Shaping a nanobody against a UBP-type domain

The target, from a UBP-type domain-containing protein: MTQPRWRAEPVDGHQPVCTHQPGLPEPVSVAAATECEDCVREGTSWVHLRRCLACQHVGCCDSSPQRHATSHWQAATHPVVASAEPGERWAWCYADEVLLVPAS

The starting nanobody: QVQLVESGGGVVQPGRSLRLSCAASGFTSEPLFAGWYRQAPGKQRELVAYIFDPGGVIRYADSVKGRFTISRDNSKNTMYLQMNSLKPEDTAVYYCARIDNGGTIDWYWGQGTQVTVSS

Computed backbone of the complex, before any changes:
């Protein structure tokens, strides 16, 4: 059994609780992305890219006009998204509102 | 090397305003999280406000909601805290902090700036 490689980061002085960590891919295995396919189809732009850790959907961040990553969470109920930007290794749990970072 | 420097603290009367600045220098990666914390004498350091980067999510502690505003100017690599309607309870040393995504998660802290609200 692979030990989880994500940890919840306590940014407010309390240990956060996230129940969606089991089964997440390793942080190092999260691939960068080059485009938001939904934005390309719709003719809209993105600022940063996010990758759903349940199904690998790539959507645009909340600073983007269409917020496709958040829309995907709302539609598919896949609660954890990671950065798909090169060199960024973090994830966000929408359901618990928790920052997840590499454990080591 | 890398450095966070707070400024803008001082002594003010209740009901007045202050604007704190946090200048960042020497960093080679983008911030993942940036925020303001404060510590009053004899108390634990507490979160005041933060920006979760990227995505621009902004959150405030309940005790400052509606009175304080966090913002940033990326062209100056500076984060701000506008503090309005200051109360004696806001008296503390204010620290800026950030987490960078540089392979391992590293916390960085400034040295603090004193804010004193008294009659």

The site combines strands, which carry target residues R50, W92, E97, L99 and V101, with loops that include E9 to D12 and G87 to W90. It offers a mix of aromatic, aliphatic and charged side chains to the nanobody's framework and its three binding loops, CDR1 to CDR3. Numbering runs sequentially along each chain and follows no antibody scheme.

All structures and outcomes here are computed rather than measured, so every effect on binding is a prediction. Each round makes substitutions in the running best, initially the starting nanobody, and is judged against it.

Round 1. The binder's F52, in CDR2, lies against target W90, W92 and L99, while W107, in CDR3, touches target V11 and hydrogen-bonds to E9. What does F52L/W107N do?

Result: The pair is disfavored by the calculation, and the start remains the running best. No reliable bound arrangement emerges. Replacing two aromatics with smaller side chains probably sacrifices buried surface, though their effects cannot be separated.

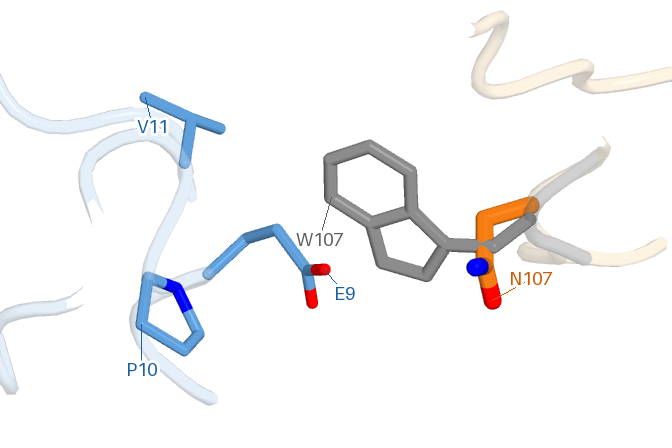
W107N is laid onto the earlier pose near target E9, P10 and V11, with the old side chain gray, the new one orange and target residues blue. Dashes in these pictures mark polar contacts in a single prediction; a bond that most other predictions lack is treated as absent in the text.

Round 2. The binder's P31, in CDR1, has no stable partner, and G56, in CDR2, grazes target S63. N101, in CDR3, touches target E88 and hydrogen-bonds to the backbone of G87 and R89. How does P31D/G56N/N101R fare?

Result: This is a far better predicted binder and becomes the running best. The pose shifts, and R101 forms a salt bridge with target E88 and a hydrogen bond to H48, despite the positive R50 nearby. Binder V57 now meets target E97. D31 has no lasting contact and N56 only brushes target D62, so the arginine is a plausible contributor, but it is not tested alone.

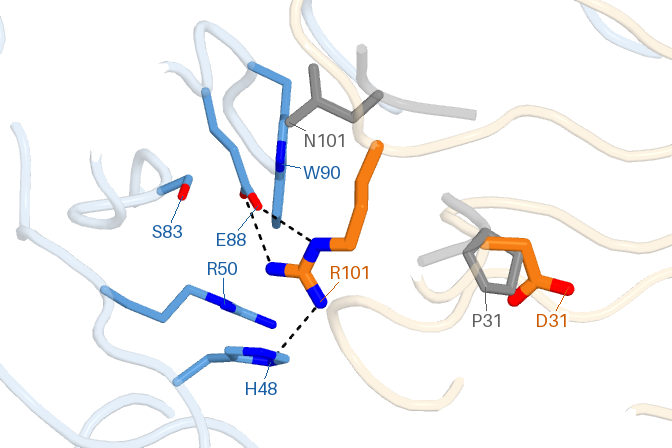
N101R and P31D are shown with target H48, R50, E88 and W90, the old binder laid onto the new pose.

Round 3. P54, in CDR2, rests against target W90 and W92. What happens with P54L?

Result: It is predicted to diminish binding sharply. Leucine leaves both tryptophans and only skims target H48, while binder V57 loses target E97. Proline's compact, rigid ring may both fit the aromatic surface and hold the loop in shape.

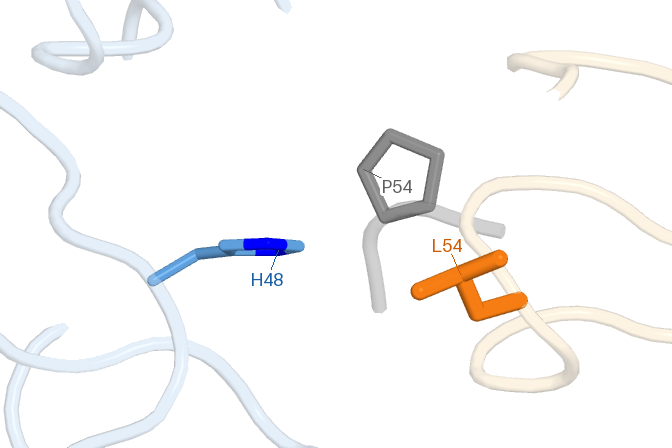
P54L is shown beside target H48, the old binder laid onto the new pose.

Round 4. Binder F52 now contacts target V11, W92 and L99, and binder I99, in CDR3, also meets that leucine. What about F52E/I99V?

Result: The calculation strongly disfavors it. The model finds no convincing placement for the nanobody. Burying a charged glutamate among nonpolar side chains is the likelier problem, although the shorter valine could contribute.

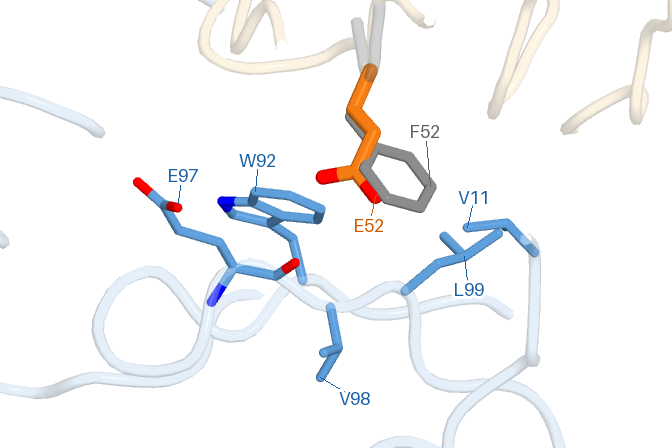
F52E is laid onto the earlier pose among target V11, W92, E97 and L99.

Round 5. R59, in CDR2, makes a salt bridge with target E97. What is the effect of R59L?

Result: The variant is a much poorer predicted binder. Leucine finds no consistent partner, and binder V57 loses target W92 and E97. The charge pair probably helps anchor this end of CDR2.

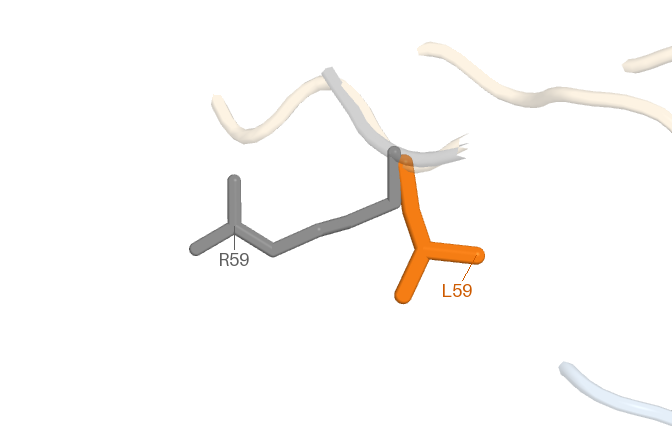
R59L is shown with the old binder laid onto the new pose and no target residue close enough to draw.

Round 6. Binder P54 sits on target W90 and W92, binder R101 engages target H48 and E88, and I105, in CDR3, touches target V101. How does P54R/R101L/I105W compare?

Result: Together they are predicted to diminish binding. In a shifted pose, R54 takes over the salt bridge to target E88 but lies near the positive R50. L101 meets target W90 and L99, W105 meets target V101 and P102, and both hydrogen-bond to the target's R89 backbone. These gains apparently fail to offset the lost proline contacts and others lost by binder L32, F52 and V57.

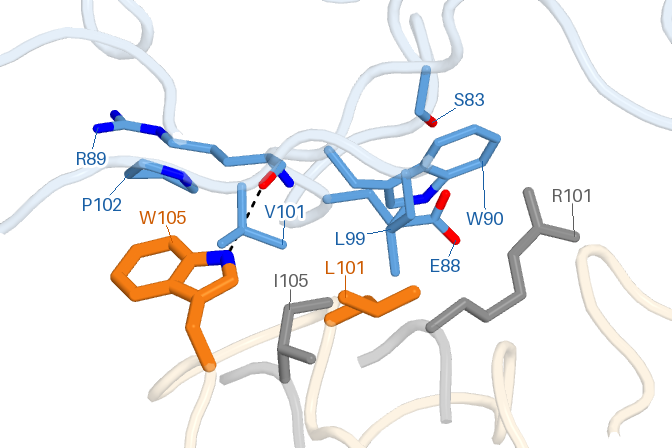
R101L and I105W appear with target E88, R89, W90, L99, V101 and P102.

Round 7. L32, in CDR1, nestles against target W90 and L99. What does L32M bring?

Result: It is heavily disfavored by the calculation. With no dependable pose, contacts cannot explain why. Methionine is also nonpolar, so leucine's branched, less flexible shape may be what matters.

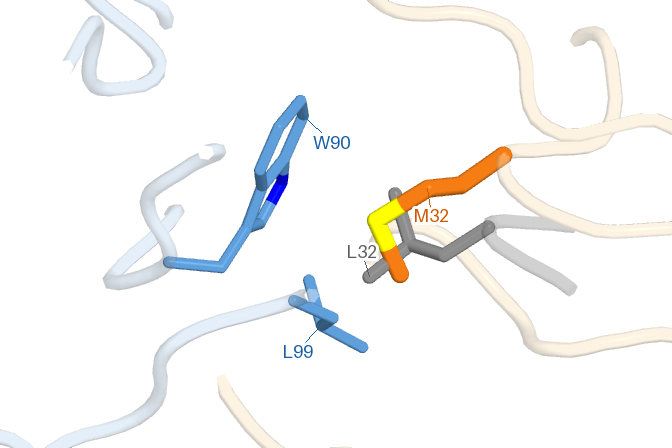
L32M is shown next to target W90 and L99.

Round 8. In CDR3, I99 touches target L99, R101 engages target H48 and E88, and I105 leans on target V101. What follows from I99G/R101W/I105L?

Result: A far poorer predicted binder comes out. G99 has no persistent contact, W101 lies on target W90 and L99, and L105 just reaches target P102. Lost nonpolar contact and a floppier loop could be responsible, but no single substitution can be blamed.

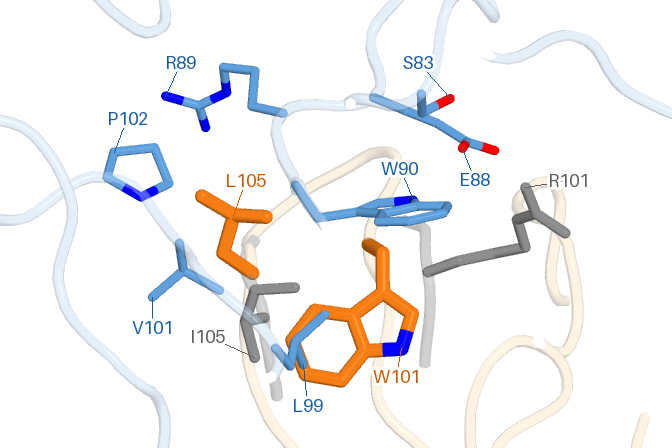
R101W and I105L appear with target E88, W90, L99, V101 and P102.

Round 9. Binder I105 contacts target V101. What does I105L do by itself?

Result: This one change is predicted to diminish binding greatly. Leucine keeps target V101 and adds W90, so its own contacts do not explain the drop. Over in CDR2, F52 loses target V11 and V57 loses target W92 and E97, suggesting that altered branching changes how the nanobody sits.

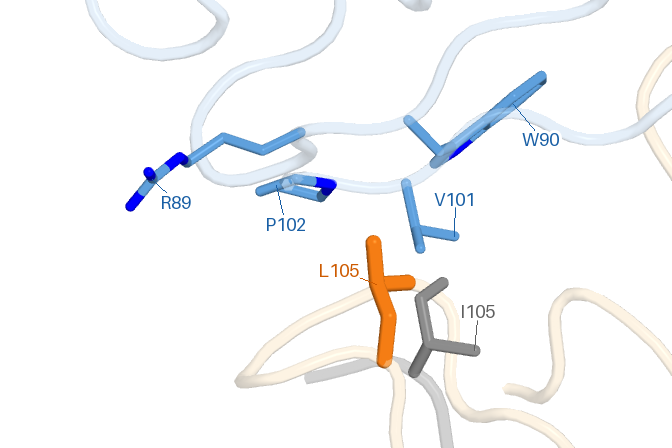
I105L is shown with target R89, W90, V101 and P102.

Round 10. V57, in CDR2, touches target W92 and E97, binder I99 meets target L99, and binder R101 pairs with target H48 and E88. Where does V57H/I99L/R101H land?

Result: The trio is strongly disfavored by the calculation. H57 keeps the same partners, but the new leucine only grazes target E9 and L99. H101 contacts target E88 and W90 without a salt bridge. A looser CDR3 fit is one possible cause.

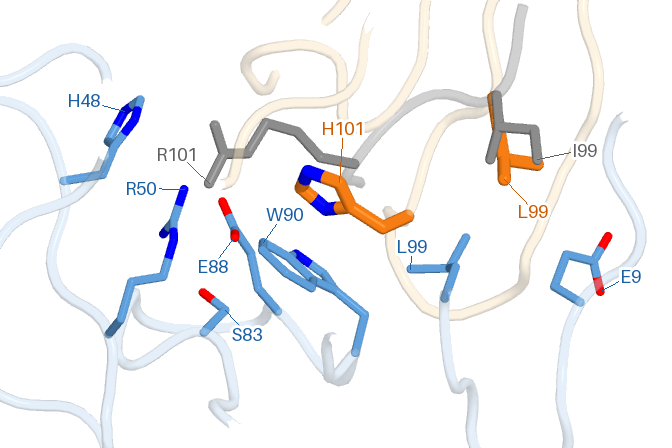
R101H and I99L appear with target E9, H48, E88, W90 and L99.

Round 11. G55, in CDR2, lightly brushes target D62, W92 and Y94. How does G55L do?

Result: It makes a much poorer predicted binder. Leucine settles against target W92 and Y94, while binder P54 and V57 both lose that tryptophan. The added bulk seems to displace its neighbors.

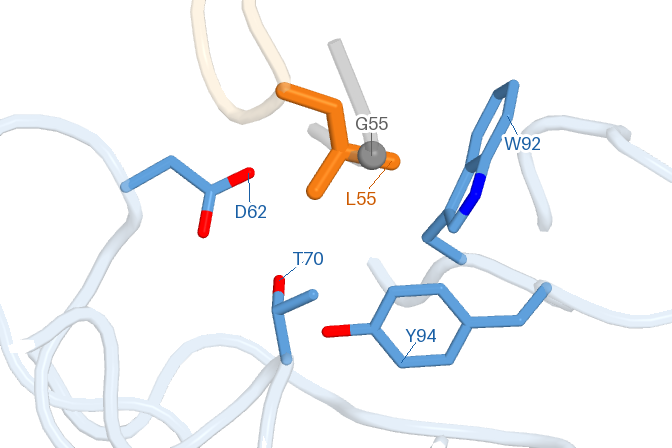
G55L is shown among target D62, T70, W92 and Y94.

Round 12. Binder N56 skims target D62, and binder R59 pairs with target E97. What comes of N56H/R59E?

Result: The calculation disfavors it by a wide margin. No trustworthy pose is found. A glutamate facing target E97 would be expected to turn attraction into repulsion, though the histidine may also matter.

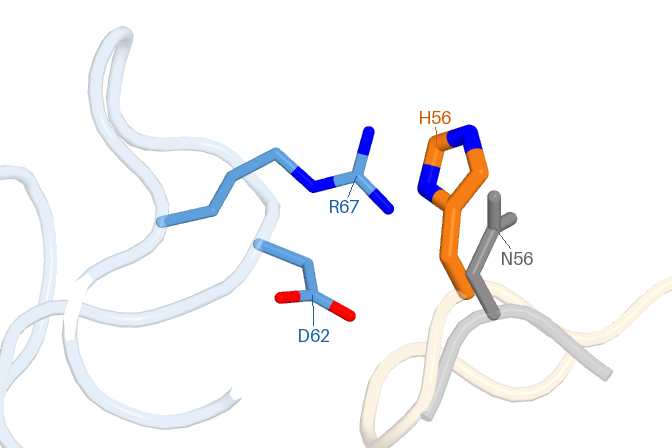
N56H is shown near target D62 and R67.

Round 13. What about N56H alone, replacing only that light touch on target D62?

Result: It too is predicted to diminish binding steeply. Histidine lies against target D62 and hydrogen-bonds to its backbone, so the contacts offer no explanation. The previous outcome therefore cannot be pinned on R59E alone.

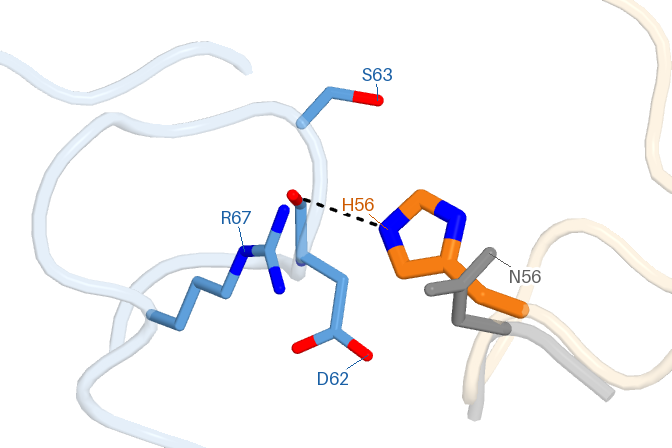
N56H appears with target D62, S63 and R67.

Round 14. Binder F52 spans target V11, W92 and L99. How does F52I compare?

Result: This is a far poorer predicted binder. Isoleucine retains target W92 and L99 but misses V11, and binder V57 loses target E97. Nonpolar character alone seems insufficient without the ring's reach, which fits the earlier leucine and glutamate variants.

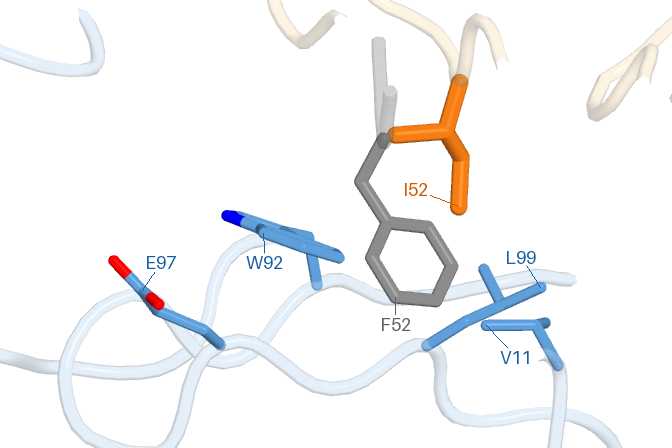
F52I is shown with target V11, W92, E97 and L99.

Round 15. D53, in CDR2, makes marginal contact with target R50, as G103, in CDR3, does with target G87. What does D53T/G103D do?

Result: The pair is predicted to boost binding and joins the running best. T53 has no regular partner. D103 rests against target R89 and forms a backbone-to-backbone hydrogen bond with G87, while binder G102 gains another with target R89. Closer pairing of the two loops may explain the gain, though neither substitution is isolated.

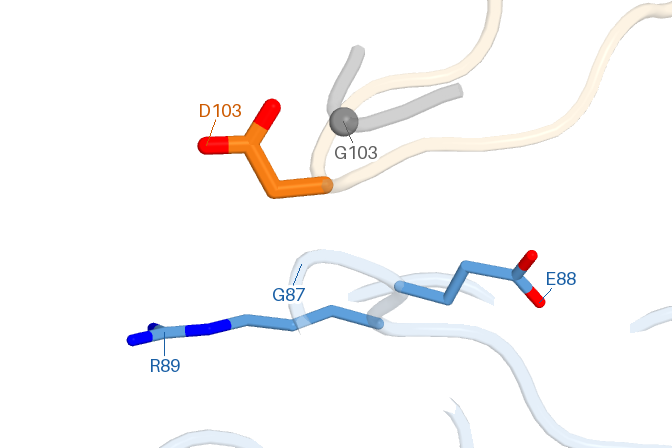
G103D is shown alongside target G87, E88 and R89.

Round 16. E30, in CDR1, hydrogen-bonds to target S63, and binder D103 engages target G87 and R89. What happens with E30S/D103G?

Result: It is strongly disfavored by the calculation. S30 only brushes target H48. G103 keeps the backbone bond to target G87, but both it and binder G102 lose target R89. That is consistent with a useful role for aspartate, although losing E30 may also cost.

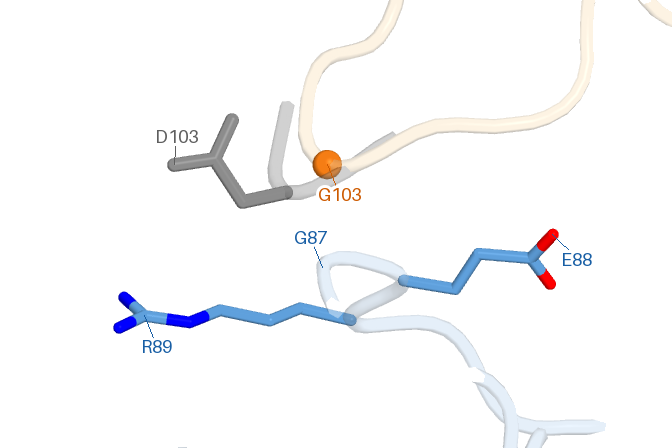
D103G is shown alongside target G87, E88 and R89.

Round 17. Binder F52 still sits among target V11, W92 and L99. What is the effect of F52K?

Result: Lysine is predicted to diminish binding severely. The model cannot place the nanobody with confidence. A flexible, charged chain is probably a poor substitute for a flat ring on this nonpolar patch.

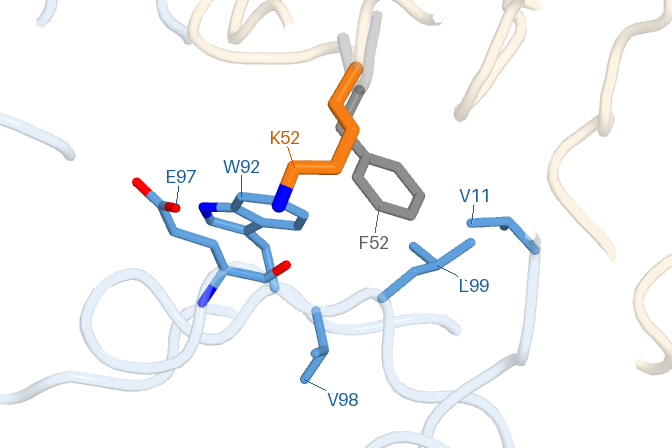
F52K is laid onto the earlier pose among target V11, W92, E97 and L99.

Round 18. Binder R59 bridges to target E97, and G102, in CDR3, shares a backbone hydrogen bond with target R89. How does R59G/G102S fare?

Result: The variant is a much poorer predicted binder. Its pose is uncertain. Removing the salt bridge echoes R59L, and serine might also restrict a backbone shape that glycine allows.

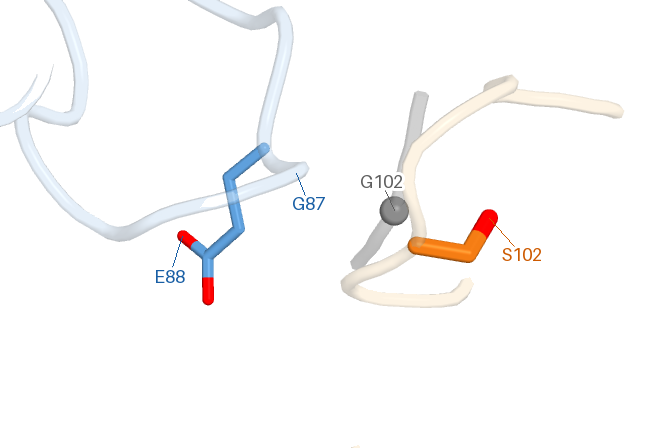
G102S is shown near target G87 and E88.

Round 19. Binder R101 now touches target W90 and forms a salt bridge with E88, while lying close to the like-charged R50. What does R101W do alone?

Result: It is favored by the calculation and becomes the running best. Tryptophan spreads across target E88, R89, W90 and P102 and hydrogen-bonds to the G87 backbone. Binder E30 trades target S63 for a hydrogen bond to H48 and a salt bridge with R50. Broader contact and relief of repulsion plausibly outweigh losing the arginine's salt bridge and binder G102's backbone bond. The same substitution appears in round 8, a reminder that a disfavored combination does not condemn each member.

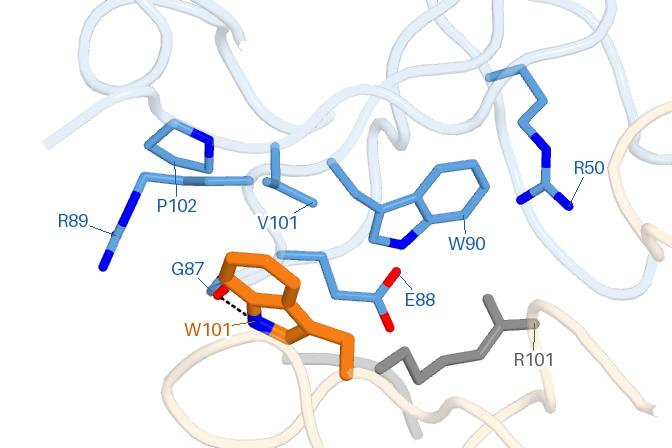
R101W appears with target R50, G87, E88, R89, W90 and P102.

The overall best carries P31D/D53T/G56N/N101W/G103D and is a far better predicted binder than the start, with a confidently modeled interface. Its sequence: QVQLVESGGGVVQPGRSLRLSCAASGFTSEDLFAGWYRQAPGKQRELVAYIFTPGNVIRYADSVKGRFTISRDNSKNTMYLQMNSLKPEDTAVYYCARIDWGDTIDWYWGQGTQVTVSS

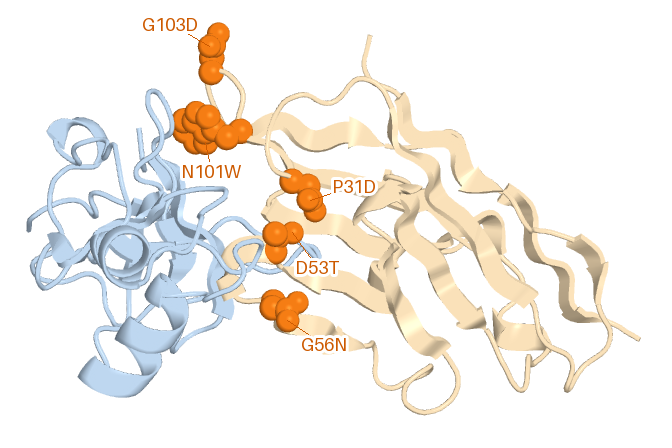
The whole final complex shows the target in pale blue and the binder in pale orange, with side chains that differ from the start as orange spheres.

What does this target want from a binder? The predictions favor closely fitted nonpolar side chains over target V11, W90, W92, L99 and V101. On the binder, that means the aromatic ring of F52, the compact P54, and the particular branched shapes of L32 and I105, with glycine at 55 leaving room. Binder V57 and I99 add to this surface, while F33, Y37, L47 and W107 hold the target's E9 to D12 loop, though none of these is tested alone.

Around that core, the calculation favors a positive binder R59 facing target E97 and a broad W101 against the target's G87 to W90 loop. The best model also places binder D103 by target R89 and binder E30 by target H48 and R50, with less certain individual value. The predictions argue against charge or a smaller side chain at binder position 52, bulk at 54 or 55, histidine at 56 and loss of the positive charge at 59. Even conservative swaps at 32 and 105 carry a large predicted cost.